The nanobody covered a surface of a universal stress protein, from an uncultured delta proteobacterium, where a helix rich in charged residues lay beside a valine-rich strand and its adjoining loops.

Target sequence: MKPIKKIICPVDVYDFQPEAAEYALTLANALEAKILVVYVLEPVPPRYIEGYAFRIEAEEKKMLQNAETKMAEVMSHFCSICQDKGEVVVGYAADKILEIAKDRDGDIIVMASHCRSLVCRAVHGSVTNQVLANSNIPVLVVYPEEK

Starting nanobody: QVQLQESGGGLVMTGGSLRLSCAVSGRTFDNYIIAWFRQAPGKEREFVSGMLWGVGRTYSADSVKDRFTISRDKTKNTVYLQMNSLKPEDTAVYYCAAINLLDLDNIPDPKQYAYWGQGTQVTVSS

Structure prediction before any mutation:
């Protein structure tokens, strides 16, 4: 049986759902595993940016800087003892989550979803569904309570 | 840290095509711009084409954007420059360069790039 030593925990730093991160921390403590908290920053859509290459470059730098600040806030509240710092990575969410899990030798993905129903998932929950459909490692989905 | 190795240069006739490769090694470069620059004899380095690795968005100089295409292979960590309809004025040493997006203010400015390959010669004959 392969031990679980590395937990990949995707988060949204602008709508942080602590329940998934708390489950990841619980698993890490029980299994003596490390957590990598990651936020995937998606770019501005290409067709909106035609003819404005410099402005788009500056906007993406600002978005990355702001996301790094938000990640630092999340990490300060969530896990002062995590060995890995949270990472902000530019990319397309589901593809990048799966790529990071492979490239960083992740053993399990722990992530939140607001979509409990098939109807909601058909309309809103595309990242979680894509990760579940394409992951080669276990995925633990945590469903936070609605407010 | 980041290492860059160009290949694929050579001699080609006017109107021909070449594909340059830039193998990137080292750490993860999702937040990096990987760019091609060129330097003709007696001229300054000029921007050709670049890519934000993590998303694959591309940037090209107006002089080449209809003839040159930049692309990547994520499994080989390689950036390509496909050069079509080559002209004698495209003769230059072509360099691959890289910089973290956070450290970059102006994509075409070679002075802002932290990592460089050794270059590969492209010669376009009449």
């Amino acid at each position: 049986m392969k031990p679980i030593k590395k937990i990949i925990c995707p988060v949204d730093v602008y709508d942080f759902q602590p329940e998934a991160a708390e489950y990841a921390l619980t698993l890490a403590n029980a299994l003596e595993a490390k957590i990598l908290v990651v936020y995937v920053l998606e770019p501005v859509p290409p067709r909106y940016i035609e003819g404005y290459a410099f402005r788009i470059e500056a906007e993406e730098k600002k978005m990355l800087q702001n996301a790094e600040t938000k990640m630092a806030e999340v990490m300060s509240h969530f896990c002062s003892i995590c060995q890995d710092k949270g990472e902000v990575v530019v990319g397309y969410a589901a593809d990048k989550i799966l790529e990071i899990a492979k490239d960083r030798d992740g053993d399990i993905i722990v992530m939140a979803s607001h979509c409990r129903s098939l109807v909601c998932r058909a309309v809103h929950g595309s990242v979680t569904n894509q990760v579940l459909a394409n992951s080669n490692i276990p995925v633990l989905v945590v469903y936070p309570e609605e407010k | 840290q980041v290492q860059l190795q160009e290949s694929g240069g050579g001699l080609v006739m006017t109107g021909g095509s070449l594909r340059l490769s830039c193998a990137v090694s080292g750490r993860t470069f999702d937040n990096y711009i990987i760019a091609w620059f060129r330097q003709a004899p007696g001229k300054e380095r000029e921007f050709v084409s670049g890519m934000l690795w993590g998303v694959g968005r591309t940037y090209s100089a107006d002089s080449v954007k209809d003839r040159f295409t930049i692309s990547r292979d994520k499994t080989k960590n390689t950036v390509y420059l496909q050069m079509n309809s080559l002209k004698p004025e495209d003769t230059a040493v072509y360099y691959c360069a890289a910089i973290n997006l956070l450290d970059l203010d102006n994509i075409p400015d070679p002075k802002q790039y932290a990592y460089w390959g050794q270059g590969t010669q492209v010669t376009v004959s009449s």

Both chains are numbered sequentially, without an antibody numbering scheme. Every structure and outcome here reflects a model's prediction of the interface rather than a laboratory measurement.

At the start, CDR1 met the target's strand at V88 to V90, CDR2 reached its loops at P43, V44 and Y92, and CDR3 followed its helix from E57 to Q65. Salt bridges joined binder D30, R57, K74 and D105 to target K96, E60, E99 and K61, respectively. Each mutant was made from, and compared with, the best design so far, called the template.

## Mutant 1: L102→Y and D105→E

Together, L102→Y and D105→E in CDR3 were computed to be strongly unfavorable. L102 had rested against target L64 and Q65, with its backbone hydrogen-bonded to target K61, the salt-bridge partner of D105. The mutant could not be placed reliably on the target. Glutamate preserved the charge, making the bulky tyrosine the likelier cause, though neither was tested alone.

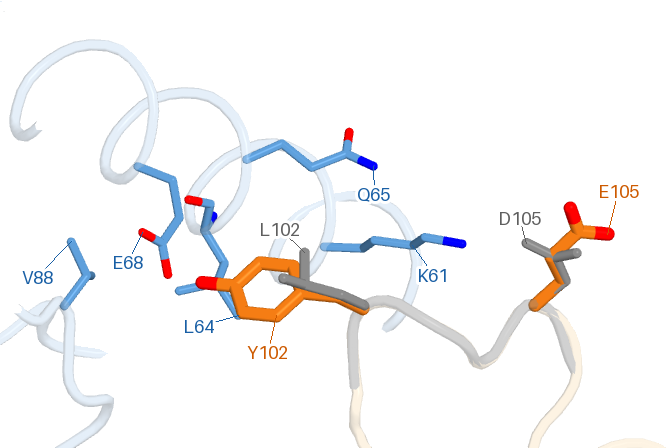
L102→Y and D105→E laid onto the earlier design's pose near target K61, L64 and Q65, with old side chains gray, new ones orange and target residues blue. Dashes in these pictures mark polar contacts in a single prediction; the text goes by what most predictions agree on, which may be fewer bonds.

## Mutant 2: G54→S and N100→S

The pairing of G54→S in CDR2 with N100→S in CDR3 was computed to be favorable. Glycine had only grazed target V90, G91 and K96. Serine hydrogen-bonded to the V90 backbone, while its own backbone bonded to K96, although binder D30 lost its salt bridge to that lysine. Position 100 made no lasting target contact in either form. The new bonds plausibly explained the gain, but an indirect effect of S100 remained possible. Both serines entered the template.

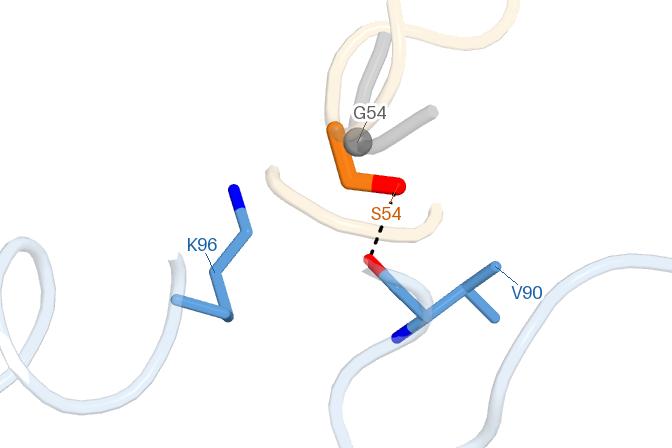
G54→S beside target V90 and K96.

## Mutant 3: N31→T

N31→T, in CDR1, was computed to be highly unfavorable. The asparagine had touched target L64 and hydrogen-bonded to the backbone of target V88 and V90; with threonine, no dependable binding arrangement emerged. An amide can both donate and accept bonds along a strand edge, and the shorter, branched threonine probably could not reproduce that geometry.

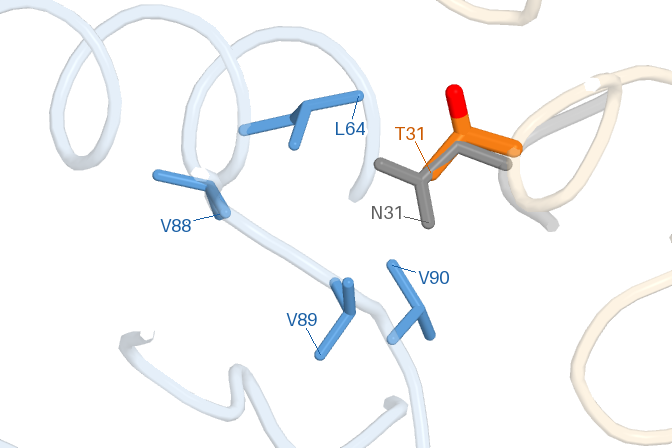
N31→T near target L64, V88, V89 and V90.

## Mutant 4: R57→Y and L101→F

Introducing R57→Y in CDR2 and L101→F in CDR3 was computed to be very unfavorable. R57 had formed a salt bridge with target E60, and L101 had lain against target E60 and L64. The mutant's position on the target was uncertain. Loss of the positive charge, crowding by the rings, or both could have been responsible.

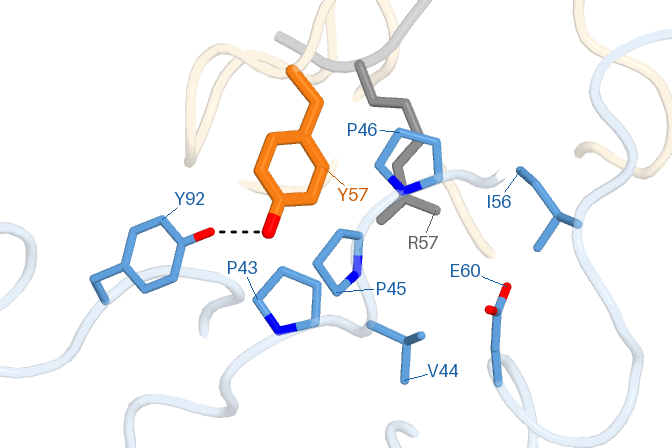
R57→Y near target P43, V44, I56, E60 and Y92.

## Mutant 5: S54→Y

On its own, S54→Y in CDR2 was computed to be strongly unfavorable. The serine had bonded to target V90 and K96, whereas the tyrosine mutant found no convincing fit. Both side chains carry a hydroxyl, but tyrosine holds it beyond a ring, presumably too far out for such a close approach to the target's backbone.

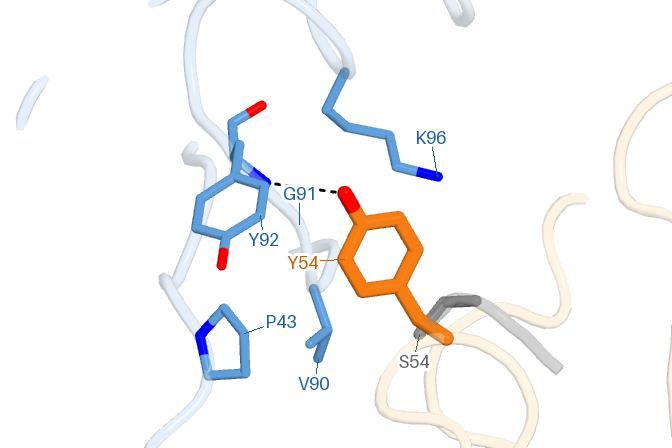
S54→Y near target V90, G91, Y92 and K96.

## Mutant 6: I107→V

Shortening a CDR3 side chain by I107→V was computed to be favorable. Valine leaned on target E57 just as isoleucine had, and binder L101 lost its contact with target E60. These contacts did not explain the improvement. V107 was carried forward.

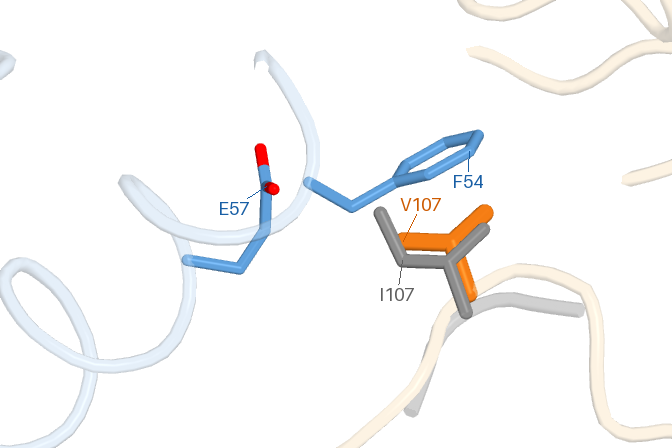
I107→V beside target F54 and E57.

## Mutant 7: N31→I and L101→M

The mutant carrying N31→I in CDR1 and L101→M in CDR3 was computed to be highly unfavorable. N31 had bonded to the target's strand, while L101 only brushed target E60, K61, L64 and V90 in this template. No trustworthy complex was predicted. Isoleucine's side chain cannot form hydrogen bonds, so the result agreed with a need for the amide at position 31, leaving methionine's effect unknown.

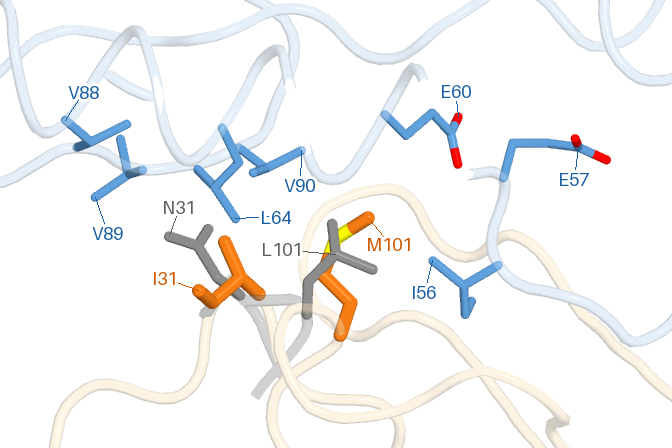
N31→I and L101→M near target E60, L64, V88 and V90.

## Mutant 8: L102→W

A single CDR3 substitution, L102→W, was computed to be very unfavorable. Leucine had sat against target L64 and Q65, but the tryptophan mutant had no well-defined placement. Taken with the earlier tyrosine, this suggested that the helix surface accommodated a flexible aliphatic group more readily than a broad, rigid ring.

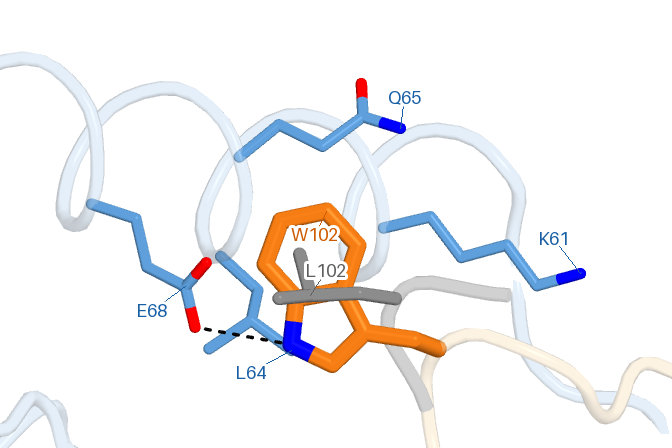
L102→W near target K61, L64, Q65 and E68.

## Mutant 9: L101→P and D103→L

Combined in CDR3, L101→P and D103→L were computed to be strongly unfavorable. L101 had made only light contact around target L64, as had D103 with target K61, yet the mutant could not be docked with confidence. Proline may have distorted the loop, or removing an acid near the lysine may have weakened their attraction.

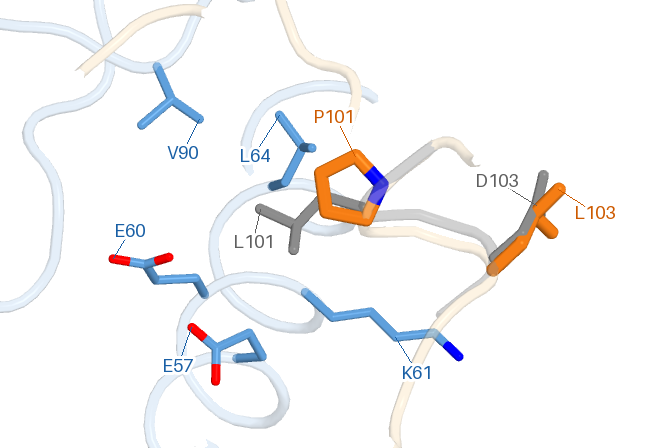
L101→P and D103→L laid onto the earlier design's pose near target E60, K61 and L64.

## Mutant 10: T28→N and L102→I

T28→N in CDR1, accompanied by L102→I in CDR3, was computed to be unfavorable. Asparagine turned a glancing contact with target R104 into a hydrogen bond, and isoleucine still met target L64 and Q65. However, binder R57 lost a salt bridge to target E57 that was present in the template. That loss, or isoleucine's branching near the backbone, may have outweighed the added bond.

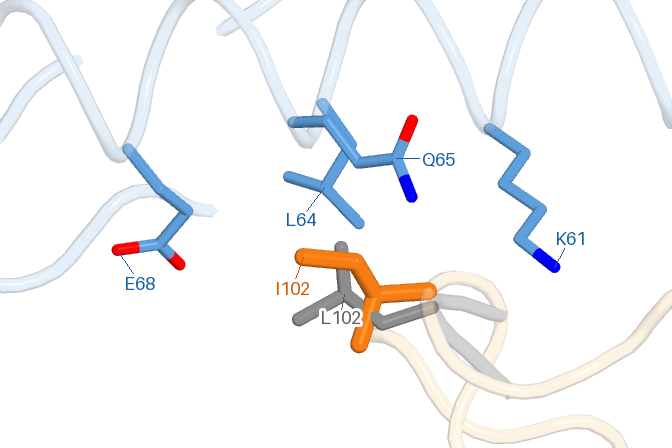
L102→I near target K61, L64, Q65 and E68.

## Mutant 11: D105→Q and V107→Y

With D105→Q and V107→Y, the change to CDR3 was computed to be roughly neutral. Uncharged glutamine gave up the salt bridge to target K61, while tyrosine maintained contact with target E57. Binder L101 regained target E60, and the backbone of binder L104 bonded to K61, so gains may have offset the loss. The template was unchanged.

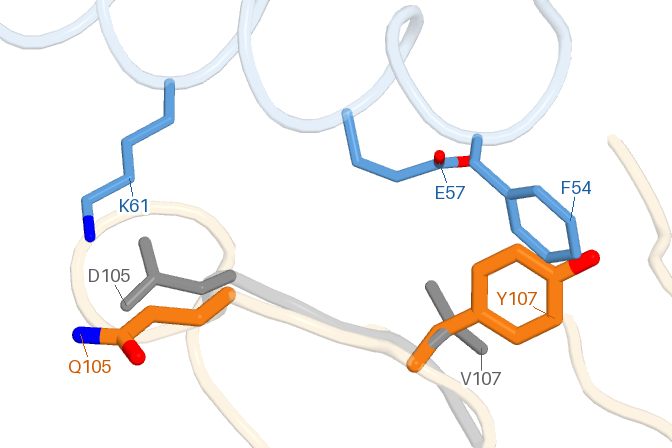
V107→Y and D105→Q near target F54, E57 and K61.

## Mutant 12: S54→R

In CDR2, S54→R was computed to be highly unfavorable. Serine's bonds to target V90 and K96 gave way to an unresolved binding mode. Arginine would bring a positive charge near K96, but since neutral tyrosine had also fared badly, excess size was the simpler explanation.

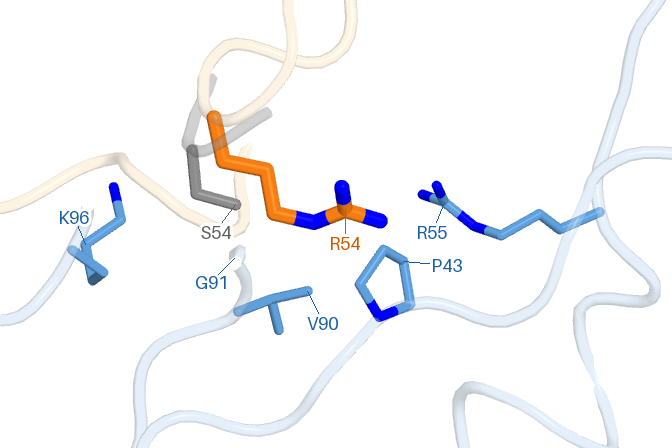
S54→R near target V90, G91 and K96.

## Mutant 13: Y59→M and D105→E

Making Y59→M in CDR2 together with D105→E in CDR3 was computed to be favorable. Methionine lacked tyrosine's hydrogen bond to target E57 but stayed against that residue and also reached target F54, as did the binder's framework residue F47. Glutamate kept the salt bridge to target K61. Binder L101 gained contact with target E60, and binder L104 a backbone bond to K61.

Nonpolar cover for the target's F54 ring may have helped, although the substitutions could not be credited separately. Both joined the template. The tolerance of E105 here also pointed further toward tyrosine as the problem in mutant 1.

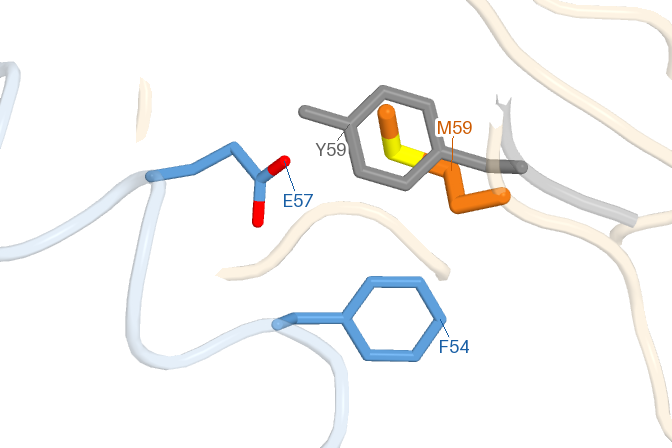
Y59→M beside target F54 and E57.

## Mutant 14: L102→I and L104→I

Exchanging two CDR3 leucines, L102→I and L104→I, was computed to be unfavorable. I102 retained the contacts with target L64 and Q65. L104 had pressed against target E57 and bonded through its backbone to target K61, whereas I104 merely skimmed K61. Branching closer to the backbone may have disturbed the loop's fit, and I102 could have contributed, having now appeared in two poorer mutants.

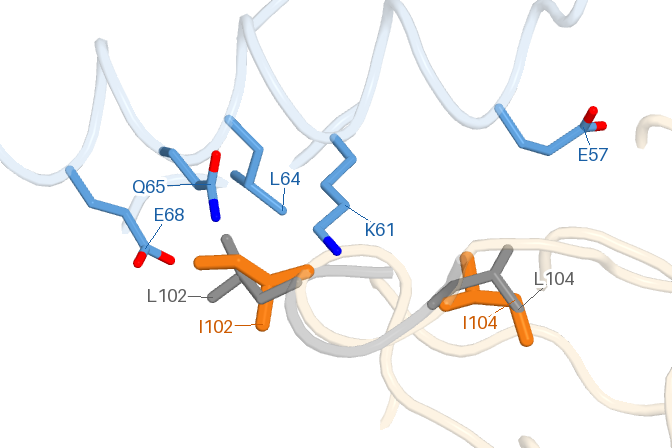
L102→I and L104→I near target E57, K61, L64 and Q65.

## Mutant 15: R57→S

By itself, R57→S in CDR2 was computed to be very unfavorable. Arginine had bridged target E57 and E60, and without it the nanobody had no reliable orientation. Serine, like the tyrosine tried earlier, is uncharged, which suggested that this acidic patch called for a long, positively charged partner.

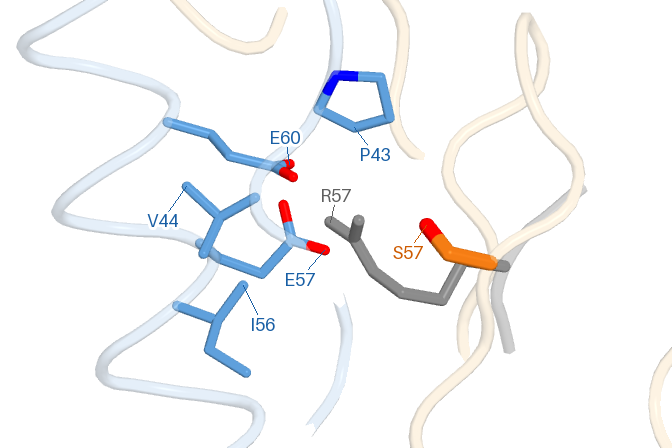
R57→S near target I56, E57 and E60.

## Mutant 16: S54→G and L104→K

S54→G in CDR2 and L104→K in CDR3 were jointly computed to be strongly unfavorable. S54 had bonded to target V90 and K96, and L104 had engaged target E57 and K61. The mutant yielded no credible complex. Glycine removed a hydroxyl but had been tolerated in the starting design, so lysine, possibly repelled by K61, may have done more of the damage.

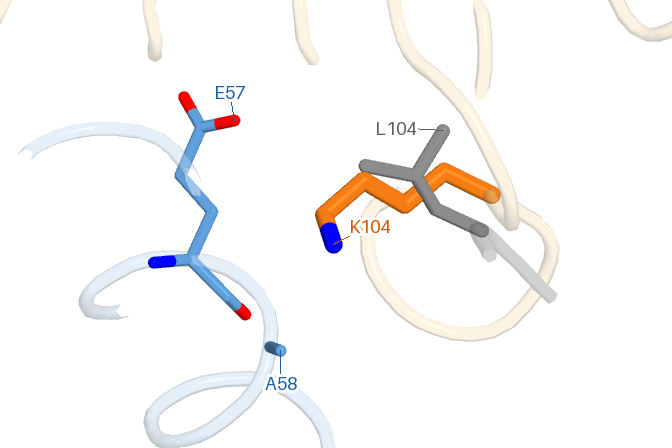
L104→K near target E57 and A58.

## Mutant 17: L104→G and V107→I

Within CDR3, L104→G with V107→I was computed to be highly unfavorable. Glycine kept the backbone bond to target K61 but lost leucine's contact with target E57. Valine had nestled against target F54 and E57, while isoleucine scarcely reached E57. Binder L102 gained a backbone bond to K61, but binder V55 lost target G91, and binder K74 approached the like-charged target K96. Poorer side-chain contact around E57 was a plausible cause.

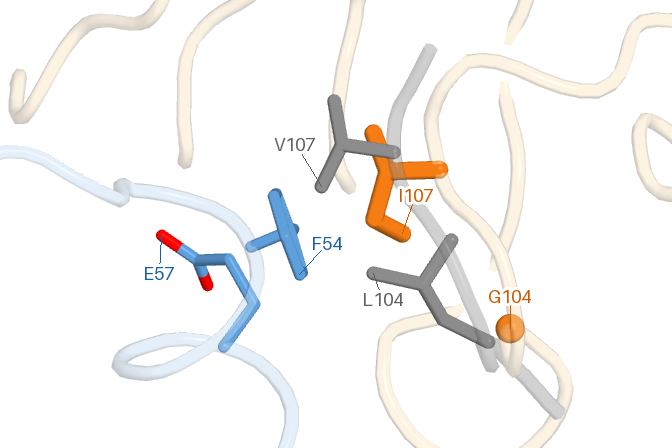
V107→I and L104→G near target F54 and E57.

## The resulting interface

The best design was mutant 13, which had accumulated G54→S, Y59→M, N100→S, D105→E and I107→V. It was computed to be far more favorable than the starting nanobody, with moderate confidence in its interface.

Final sequence: QVQLQESGGGLVMTGGSLRLSCAVSGRTFDNYIIAWFRQAPGKEREFVSGMLWSVGRTMSADSVKDRFTISRDKTKNTVYLQMNSLKPEDTAVYYCAAISLLDLENVPDPKQYAYWGQGTQVTVSS

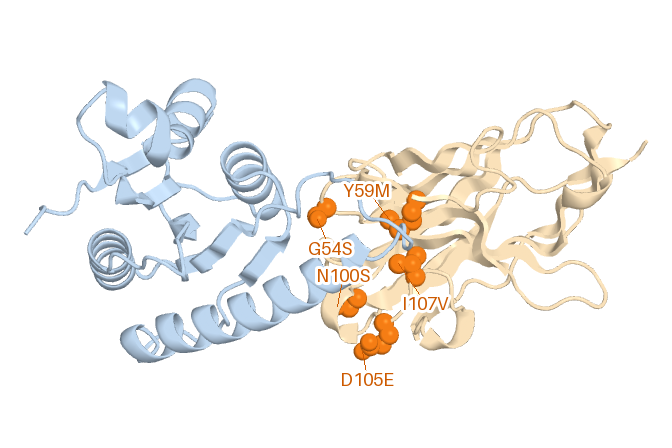
The final complex, with the target pale blue, the binder pale orange and side chains differing from the start as orange spheres.

## What the target asks of a binder

Along the target's strand, the predictions favored compact hydrogen-bonding side chains: the binder's N31 for the V88 and V90 backbone, and its S54 for the V90 backbone. Along the helix, they favored arginine at binder position 57, opposite target E57 and E60, and leucines at binder positions 101, 102 and 104, although those at 101 and 104 were changed only alongside other substitutions.

Binder F47, M59, V107 and P108 gave target F54 nonpolar surroundings, and binder V55 covered target V90 to Y92. Binder D30, K74 and E105 paired with target K96, E99 and K61, though an acid at position 105 did not appear essential.

The predictions argued against replacing the binder's N31, neutralizing its R57, putting large side chains at its position 54 or introducing rings at its position 102. Even isoleucine in place of a CDR3 leucine appeared only in poorer mutants, suggesting that this surface selected for shape as well as nonpolar character.